Side-chain swaps in a minibinder for the small subunit of assimilatory nitrite reductase

The target is the small subunit of assimilatory nitrite reductase (NAD(P)H) from Pseudomonadota, possibly one domain of it.

Target sequence: MSNLATDYPAETTPAHHEDWLPIGHLDDIPRQGARVVARPEGDDIAIFRTADDALFAIGNRCPHQGGPLDQGLVHGHRVTCPLHGWRIQLEQGEAVAPDQGCVPRFPIRRDDRGNLYVRLTPVDAVKDAPET

Starting minibinder, the first template: MKKEKPVIKGRFKKEILSNGTIQFRILVDFIDKNGIPMRDSIVLSPEGYEPKDDEKILKTIEIEFEEYKKEVKEYVGDIDVEKILLKAMLE

Folding the sequences together gives this model.
Amino acid sequence: MSNLATDYPAETTPAHHEDWLPIGHLDDIPRQGARVVARPEGDDIAIFRTADDALFAIGNRCPHQGGPLDQGLVHGHRVTCPLHGWRIQLEQGEAVAPDQGCVPRFPIRRDDRGNLYVRLTPVDAVKDAPET
Amino acid sequence: MKKEKPVIKGRFKKEILSNGTIQFRILVDFIDKNGIPMRDSIVLSPEGYEPKDDEKILKTIEIEFEEYKKEVKEYVGDIDVEKILLKAMLE
């Protein structure tokens, strides 16, 4: 019998992109680390916490060859993919020149007590969701 | 709805930074209290450790993992920290 992963709760997962999924507390994410959150469909979301406590939610699959970004080195507001060293700028989800490519960005929100919420539908143009 | 225990899988990675220091990463796969599969990627020292500090490194890993365990335990129940650390050290 499989674990809870085979019971991914479609009914308790946000059915629409406006719903905020609770993903824990800011203190759950060590600085220069990440929490990865599975989606029912699509790539996992990586939520990064930088050394200056900025939060970024981006697709966890490097645009080059799918390296797991959560296992990369976080420095400043960039993550370096562990496979081939592509640097991804966290605010925009874009590879740093001369590399090209991007990952989806996801809305993330932090409440007054440090609880974190993410939406599972990516955004195109919003850099750092304004409702932190 | 079922009451099966969440599965926790830990992986330990030793990483060598460009300046030659050693960095340790713990990857913990778990199911949160809402049934959502998650993984935490934890860097135990962003600055890294000198290679000569192996005993100190092990003690530091135990201390930092105990802090992380307190928070994960609320979501996923008890985990065998000693077993996870021993397994990680063998890789």
């Amino acid at each position: 019998m499989s674990n809870l992963a085979t019971d991914y709760p479609a009914e308790t997962t946000p059915a629409h992109h406006e719903d905020w999924l609770p993903i824990g507390h800011l203190d759950d994410i060590p600085r220069q680390g990440a929490r990865v959150v599975a989606r029912p469909e699509g790539d996992d979301i990586a939520i990064f916490r930088t050394a200056d406590d900025a939060l970024f939610a981006i697709g966890n699959r490097c645009p080059h060859q799918g390296g797991p970004l959560d296992q990369g080195l976080v420095h400043g507001h960039r993550v370096t993919c562990p496979l081939h060293g592509w640097r991804i700028q966290l605010e925009q989800g874009e590879a740093v020149a001369p590399d090209q490519g991007c990952v989806p960005r996801f809305p993330i929100r932090r409440d007054d007590r440090g609880n974190l919420y993410v939406r599972l539908t990516p955004v195109d143009a919003v850099k750092d969701a304004p409702e932190t | 709805m079922k009451k099966e225990k969440p599965v926790i899988k830990g992986r330990f990675k030793k990483e060598i930074l460009s300046n030659g220091t050693i960095q340790f990463r713990i990857l913990v796969d778990f199911i949160d209290k809402n049934g959502i599969p998650m993984r935490d990627s934890i860097v135990l020292s962003p600055e890294g450790y000198e290679p000569k500090d192996d005993e100190k490194i092990l003690k530091t890993i135990e201390i930092e993992f105990e802090e992380y365990k307190k928070e994960v335990k609320e979501y996923v129940g008890d985990i065998d920290v000693e077993k996870i650390l021993l397994k990680a050290m063998l890789e």

Every structure here is a computed model, and every effect on binding is a computed estimate from the modelled interface, not a laboratory measurement.

The first mutant carries p.Ile36Ser and p.Asp40Trp, both on the binder's third strand. According to the prediction, the pair makes the binder far worse at holding the target, so the template stays. In the template, Ile36 packs against target Leu21 and Asp40 forms a salt bridge with target Arg35. The mutant has no reliable modelled placement, so its new contacts can't be read. A likely reason is that serine gives up greasy surface while tryptophan gives up the charge facing Arg35, though the two swaps are not separated.

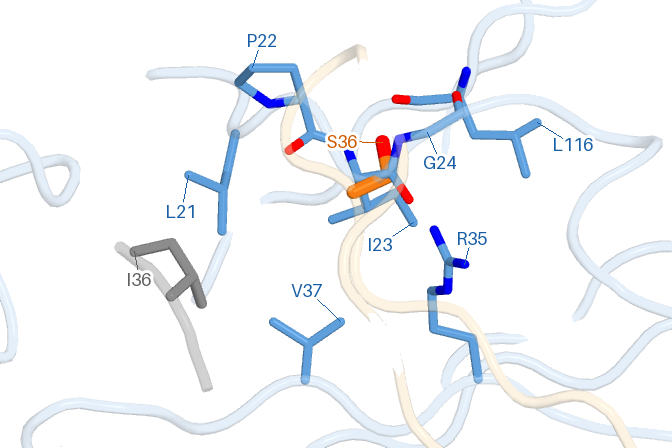
Close-up of p.Ile36Ser laid onto the earlier design's pose, with the old side chain in gray, the new one in orange and target residues including Leu21, Ile23 and Val37 in blue. These views use one predicted model apiece and draw its polar contacts as dashes; a bond that most other predictions lack is treated as absent in the text.

The next mutant combines p.Pro37Lys, p.Asp40Tyr, p.Pro46Leu and p.Asp54Ile. Computed against the template, the set is strongly negative for binding, and the template stands. Pro37 sits on strand three, packing on target Ala38 and pairing with it backbone to backbone; Asp40 holds Arg35; Pro46, in a loop, packs on target Gln32; Asp54, also in a loop, has no steady contact. The model finds no dependable pose for the mutant. Losing the negative charge opposite Arg35 may contribute, but four swaps at once leave the cause open.

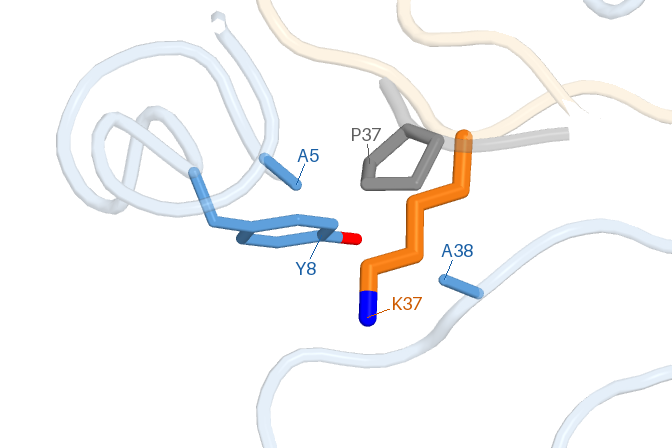
Close-up of p.Pro37Lys laid onto the earlier design's pose, with target residues Ala5, Tyr8 and Ala38.

The third mutant pairs p.Glu15Arg, on strand one, with p.Asp40Glu. Predicted binding by this variant trails that of the template by a wide margin, and nothing is carried forward. Glu15 only grazes target Gln71, whereas Asp40 makes the salt bridge to Arg35. Glutamate keeps the negative charge but is longer, so perhaps length matters at position 40 as well as charge. The charge reversal at position 15 could equally be involved, and the mutant's placement is too uncertain to tell.

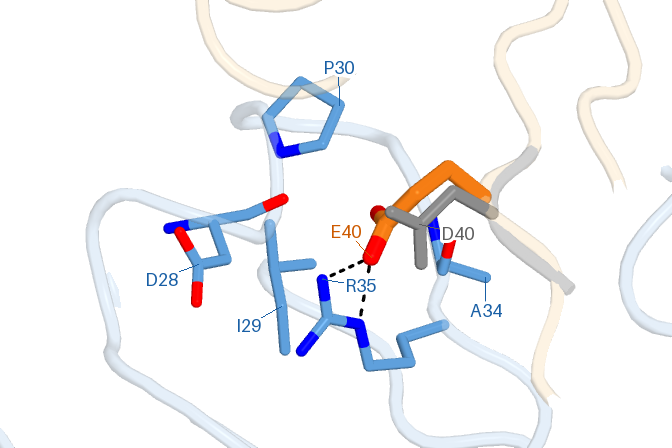
Close-up of p.Asp40Glu, with target residues including Asp28, Pro30 and Arg35.

Next come p.Glu4Tyr, p.Ile36Pro, p.Ser41Phe and p.Ile42Leu together. Were the binder to take on all four, the predicted result would be a large loss of binding; the template is kept. Glu4 lies in a loop without steady contact. On strand three, Ile36 packs on Leu21 and Ile42 on target Pro30, while Ser41 pairs with the backbone of target Ala34 and its side chain hydrogen-bonds to the backbone of target Asp70. Phenylalanine cannot make that side-chain bond, and proline is a poor fit for a strand, so either could hurt. No trustworthy pose shows which does.

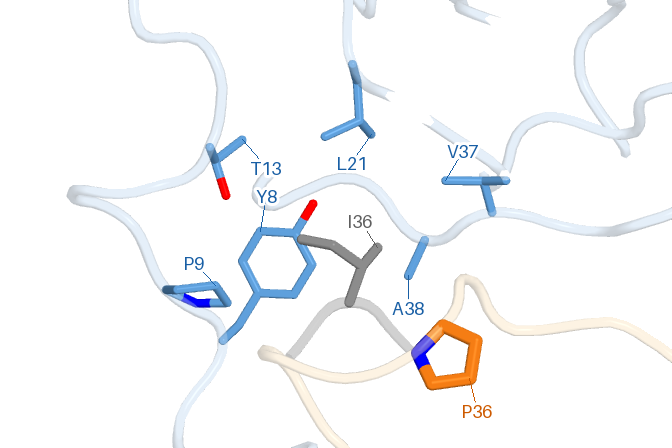
Close-up of p.Ile36Pro laid onto the earlier design's pose, with target residues including Tyr8, Leu21 and Ala38.

A single swap follows, p.Pro46Ala. With it, the binder is predicted to hold the target about as tightly as before, and the template is left unchanged. Pro46 packs on Gln32 from its loop; the smaller alanine has no steady contact there. The inference is that this patch of packing contributes little.

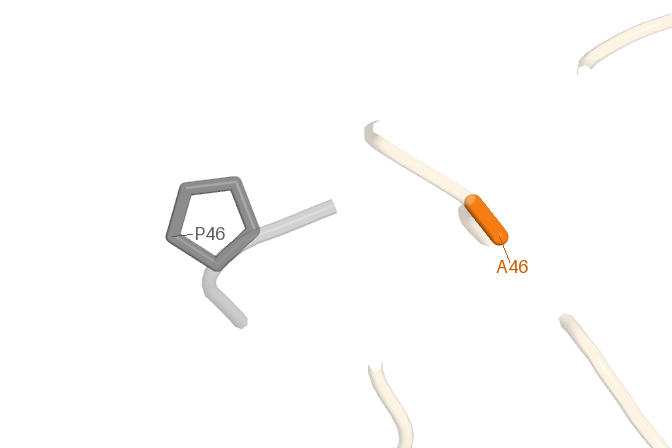
Close-up of p.Pro46Ala with the old binder laid onto the new pose; no target residue is close enough to be drawn.

The following mutant brings p.Arg25Glu, p.Pro37Arg, p.Asp40Ser and p.Val43Thr. According to the prediction, this makes the binder much worse at holding the target, and the template remains. Arg25, on strand two, packs on Gln71 and hydrogen-bonds through its side chain to the backbone of target Gly72. Pro37 and Asp40 engage Ala38 and Arg35, while Val43 merely brushes Gln32. Glutamate reverses the charge at 25 and serine removes it at 40, a plausible source of trouble, but the binding pose is lost and the swaps cannot be ranked.

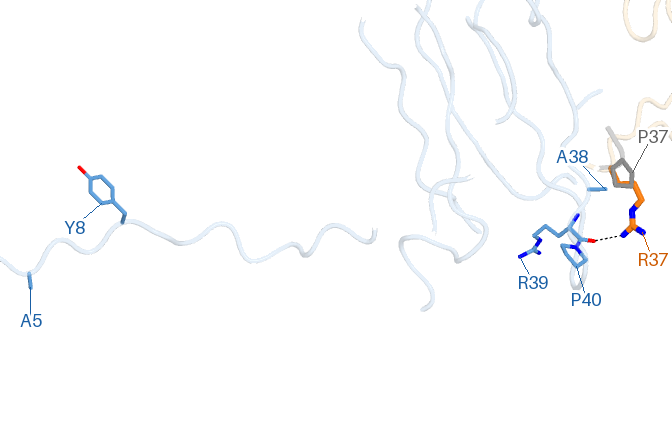
Close-up of p.Pro37Arg, with target residues Ala5, Tyr8, Ala38, Arg39 and Pro40.

Now p.Glu4Phe joins p.Arg39Leu. Computed against the template, the outcome is heavily negative for binding, so neither swap is kept. Glu4 has no steady partner, but Arg39 on strand three packs on target Val36, pairs with its backbone and forms a salt bridge with Asp70. Leucine cannot replace that charge, which probably matters, although the mutant's pose is unreliable and Phe4 is not excluded as a cause.

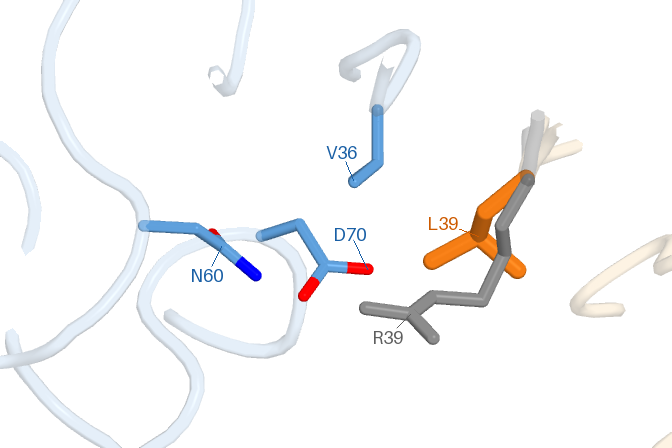
Close-up of p.Arg39Leu laid onto the earlier design's pose, with target residues Val36, Asn60 and Asp70.

Another double mutant has p.Met38Ile and p.Tyr75His. Its predicted binding falls far short of the template's, which stays in place. Met38 on strand three packs among target Ile23, Arg35 and Val37; Tyr75, on the first helix, lightly touches Asp28. Isoleucine is still greasy but branched and shorter, so it may fill that pocket less well. With no firm pose and two swaps, this is only a suggestion.

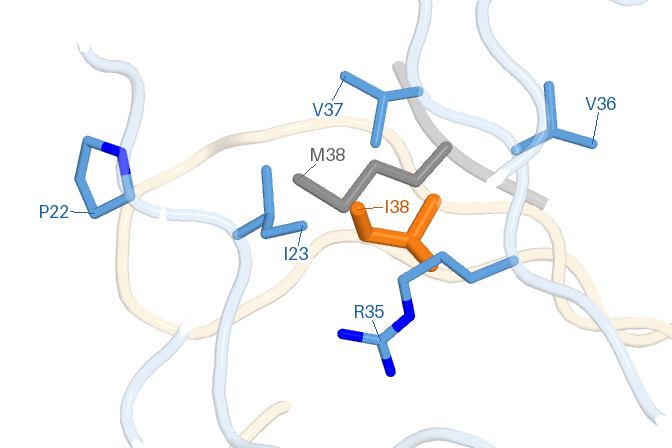
Close-up of p.Met38Ile, with target residues including Ile23, Arg35 and Val37.

Then p.Ser41Leu is tried alone. Were the binder to take it on, the predicted result would be a loss of binding, and the template holds. Leu41 still pairs with the backbone of Ala34, but the contacts with Asp70 are gone, the pose shifts, and Ile42 no longer packs on Pro30. The simplest inference is that a greasy side chain cannot supply the hydrogen bond serine gives to the Asp70 backbone.

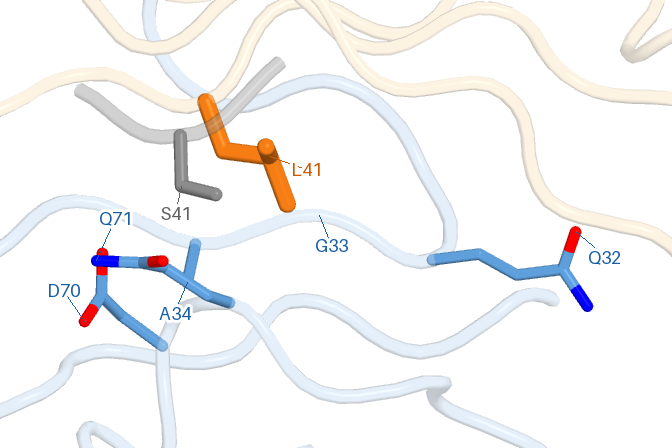
Close-up of p.Ser41Leu, with target residues Gln32, Gly33, Ala34, Asp70 and Gln71.

The next mutant takes p.Arg25His, p.Pro37Ile, p.Asp40Gln and p.Ser41Met. With these, the binder is predicted to hold the target far less tightly, and the template is retained. Arg25 and Ser41 both reach backbone in the Asp70 to Gly72 stretch; Pro37 contacts Ala38 and Asp40 pairs with Arg35. Methionine lacks serine's hydrogen-bonding group and glutamine lacks aspartate's charge, so several anchors may weaken together. The modelled position is too doubtful to apportion the loss.

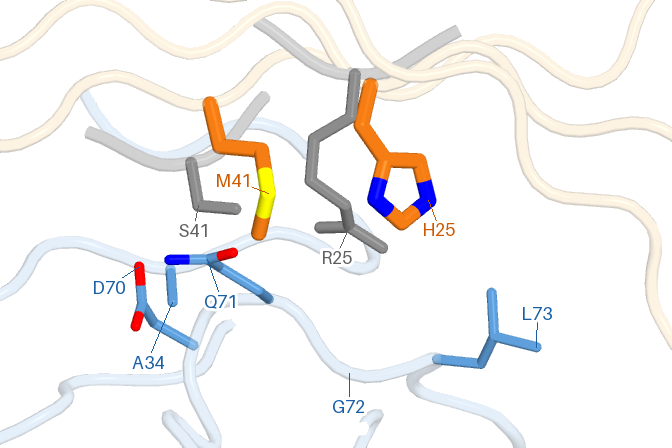
Close-up of p.Ser41Met and p.Arg25His laid onto the earlier design's pose, with target residues including Asp70, Gln71 and Gly72.

A loop position comes next, with p.Glu55Val alone. According to the prediction, it makes the binder far better at holding the target, and the mutant becomes the new template. Glu55 had no steady contact; Val55 lightly touches target Leu73 and Thr80. The pose also shifts, and the binder's Pro51 now packs on Leu73. Valine's greasy, uncharged side chain probably suits the neighborhood of Leu73 better.

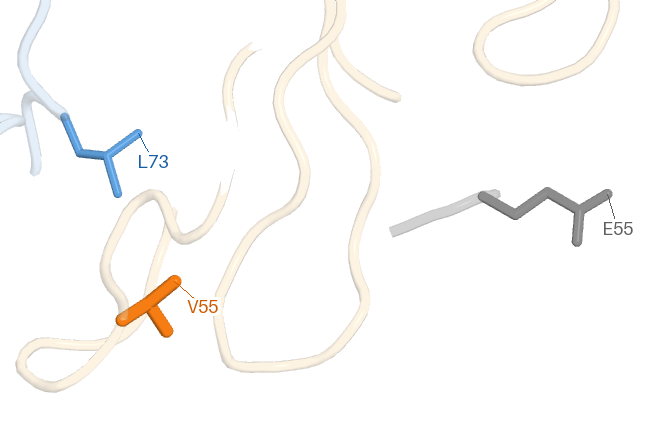
Close-up of p.Glu55Val with the old binder laid onto the new pose, and target residue Leu73.

On the new template, p.Asn34Lys is computed to be about flat for binding, so it is not carried forward. Asn34, in a loop, scarcely meets target Pro22, while Lys34 packs on it. Lysine's longer chain likely explains the extra contact, but that contact brings no clear predicted gain.

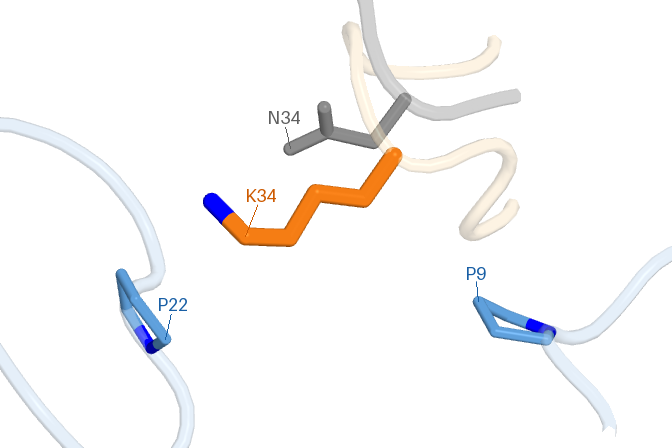
Close-up of p.Asn34Lys, with target residues Pro9 and Pro22.

In another loop, p.Ser45Ala is tested by itself. Predicted binding by this variant trails the template's by a large margin, and Ser45 is kept. Neither side chain has a steady target contact, yet the pose shifts and Pro51 loses its packing on Leu73. The contacts do not show why so small a swap has so large an effect.

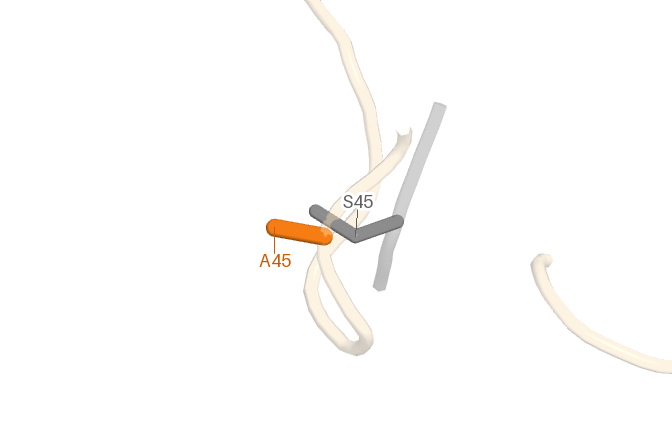
Close-up of p.Ser45Ala with the old binder laid onto the new pose; no target residue is close enough to be drawn.

Next are p.Arg25Gln, p.Met38Tyr, p.Ser41His and p.Glu91Asn. Were the binder to adopt them all, the prediction is a large loss of binding; the template is unchanged. Arg25 now hydrogen-bonds to the backbone of Asp70, Gln71 and Gly72, Met38 packs on Ile23, Arg35 and Val37, and Ser41 bonds to the Asp70 backbone. Glu91, in a loop, just touches Asp28. Bulkier side chains at 38 and 41 may crowd the interface, but no clear pose survives to test that.

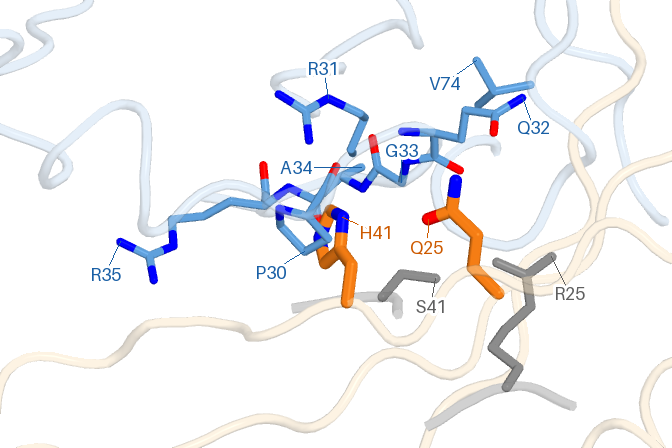
Close-up of p.Ser41His and p.Arg25Gln laid onto the earlier design's pose, with target residues including Gln32, Ala34 and Arg35.

The next mutant combines p.Glu4Leu, p.Ile8Val, p.Phe30Trp and p.Ile61Glu. With them, the binder is predicted to hold the target more tightly, and all four enter the template. Only position 30, on strand two, meets the target: Phe30 grazes Arg35, while Trp30 packs on it. Tryptophan's larger aromatic surface may help there. Elsewhere, the backbone of Tyr49 gains a hydrogen bond to Gln32, but Lys5 comes close to the like-charged Arg35, and contacts from Lys13 to Gln71, Met38 to Ile23 and Pro51 to Leu73 disappear. The gain belongs to the set, not to Trp30 alone.

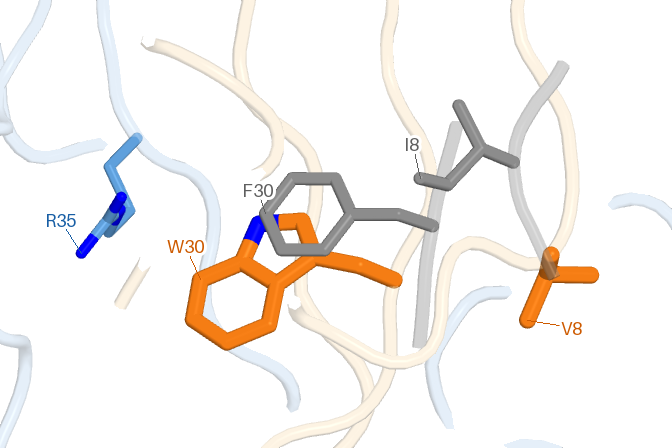
Close-up of p.Phe30Trp and p.Ile8Val, with target residue Arg35.

On strand one, p.Leu17Lys follows. According to the prediction, it makes the binder no clearly better or worse at holding the target, and Leu17 stays. Both side chains pack on Leu73; lysine's long carbon chain may be enough to preserve that contact.

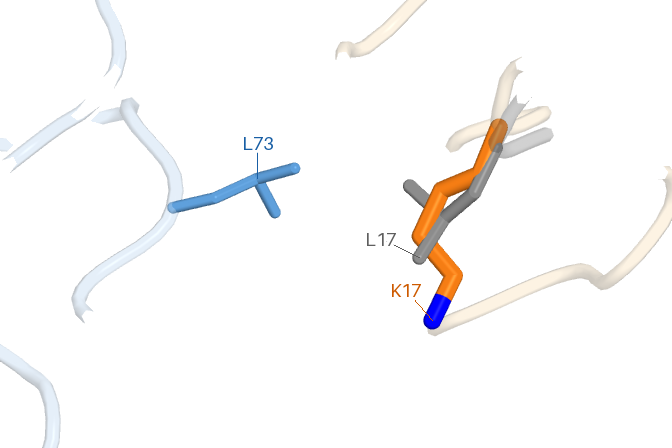
Close-up of p.Leu17Lys, with target residue Leu73.

Then come p.Lys2Arg, p.Arg25Tyr, p.Gly35Trp and p.Glu50Thr. Computed against the template, the set is negative for binding, and the template is kept. Tyr25 still packs on Gln71 but loses the hydrogen bonds to the backbone of Asp70, Gln71 and Gly72. Thr50, in a loop, still packs on target His75 but loses the bond to the backbone of Gly76. Trp35 barely meets target Glu11 and Thr12, and Arg2 has no steady contact. Lys13 and Gln23 pick up new contacts around Gln71 to Leu73, while Lys56 leaves Gly85. The lost polar contacts may outweigh those gained, though no single swap can be blamed.

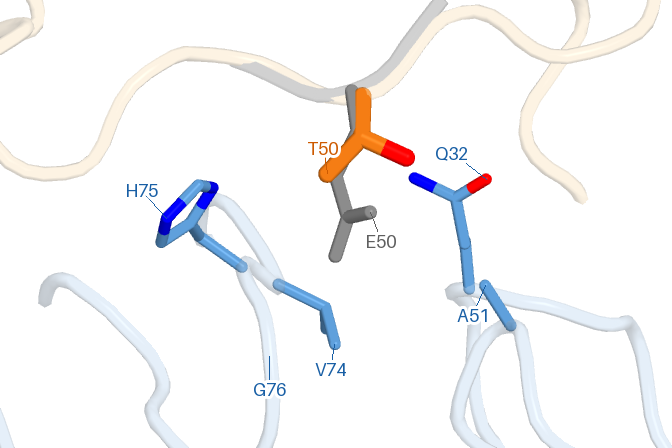
Close-up of p.Glu50Thr, with target residues including Gln32, His75 and Gly76.

Taken alone, p.Lys2Arg gives predicted binding that resembles the template's, so Lys2 remains. This loop position has no steady target contact with either residue, and the positive charge is conserved, which fits the small effect.

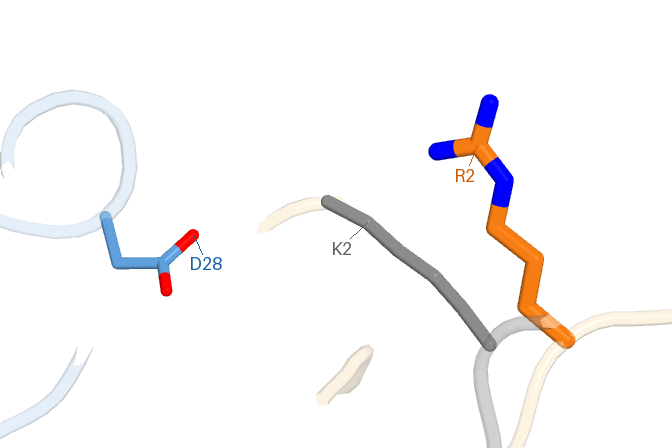
Close-up of p.Lys2Arg, with target residue Asp28.

Another mutant pairs p.Pro6Lys with p.Lys13Phe, both on strand one. Were the binder to take them on, the predicted result would be an improvement in binding, and both join the template. Neither new side chain steadily touches the target. Instead, Lys2 gains a salt bridge with Asp28 and Pro51 packs on Leu73 again, while Val55 gives up its packing there. The new charge pairing may help, but how the two swaps bring it about is not evident.

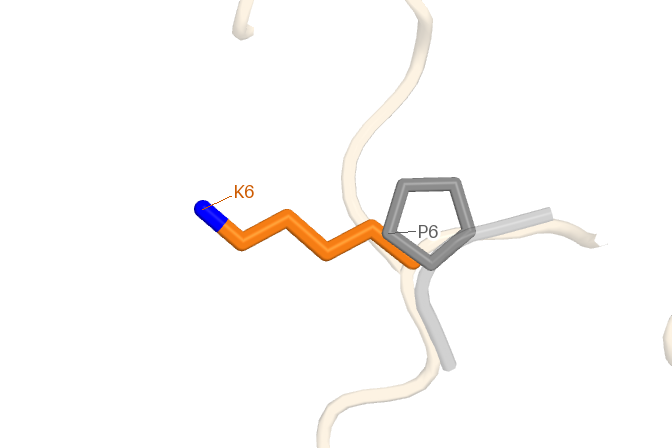
Close-up of p.Pro6Lys; no target residue is close enough to be drawn.

This mutant is the overall best, predicted to bind far better than the starting design. It combines p.Glu4Leu, p.Pro6Lys, p.Ile8Val, p.Lys13Phe, p.Phe30Trp, p.Glu55Val and p.Ile61Glu.

Sequence of the best design: MKKLKKVVKGRFFKEILSNGTIQFRILVDWIDKNGIPMRDSIVLSPEGYEPKDDVKILKTEEIEFEEYKKEVKEYVGDIDVEKILLKAMLE

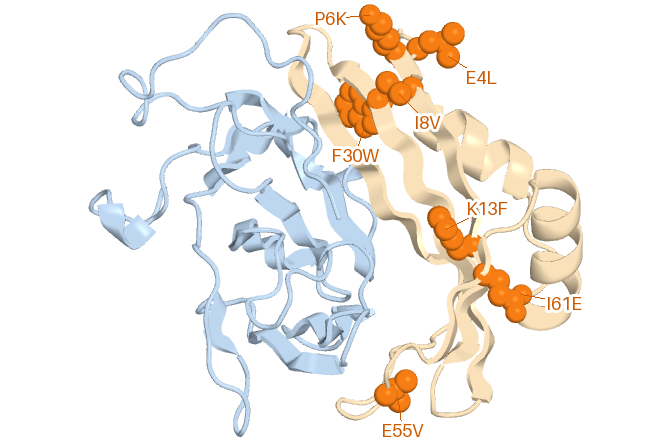
The whole complex, with the target in pale blue, the binder in pale orange and the side chains that differ from the start as orange spheres.

For this target, the predictions favor a binder whose third strand pairs with the target's Ala34 to Ala38 stretch. Position 41 has the clearest lesson: serine is favored, leucine alone is worse, and the sets with phenylalanine, methionine or histidine all fare badly. Aspartate at 40 faces Arg35, and every set that replaces it, even with glutamate, is much worse; arginine at 39 pairs with Asp70. Proline at 37, methionine at 38 and a greasy residue at 36 also look worth keeping, but these were only replaced in company, so the evidence is suggestive.

On strand two, arginine at 25 suits the exposed backbone from Asp70 to Gly72, and a broad aromatic at 30 may suit Arg35. Near Leu73, a small greasy residue at 55 is strongly favored over glutamate, while position 17 tolerates leucine or lysine. In the modelled loops, Asp53 pairs with Arg78 and Arg87, and Glu50 reaches His75 and Gly76; Asp53 was never varied, and Glu50 only within a set.

What to avoid, then, is a greasy swap at 41, any casual change to the charged residues at 25, 39 and 40, and the assumption that a residue without contacts is free to change: Ser45 touches nothing steadily, yet replacing it is predicted to be costly. Positions 2, 34 and 46 tolerate the single swaps tried there, so they are the gentler places to explore.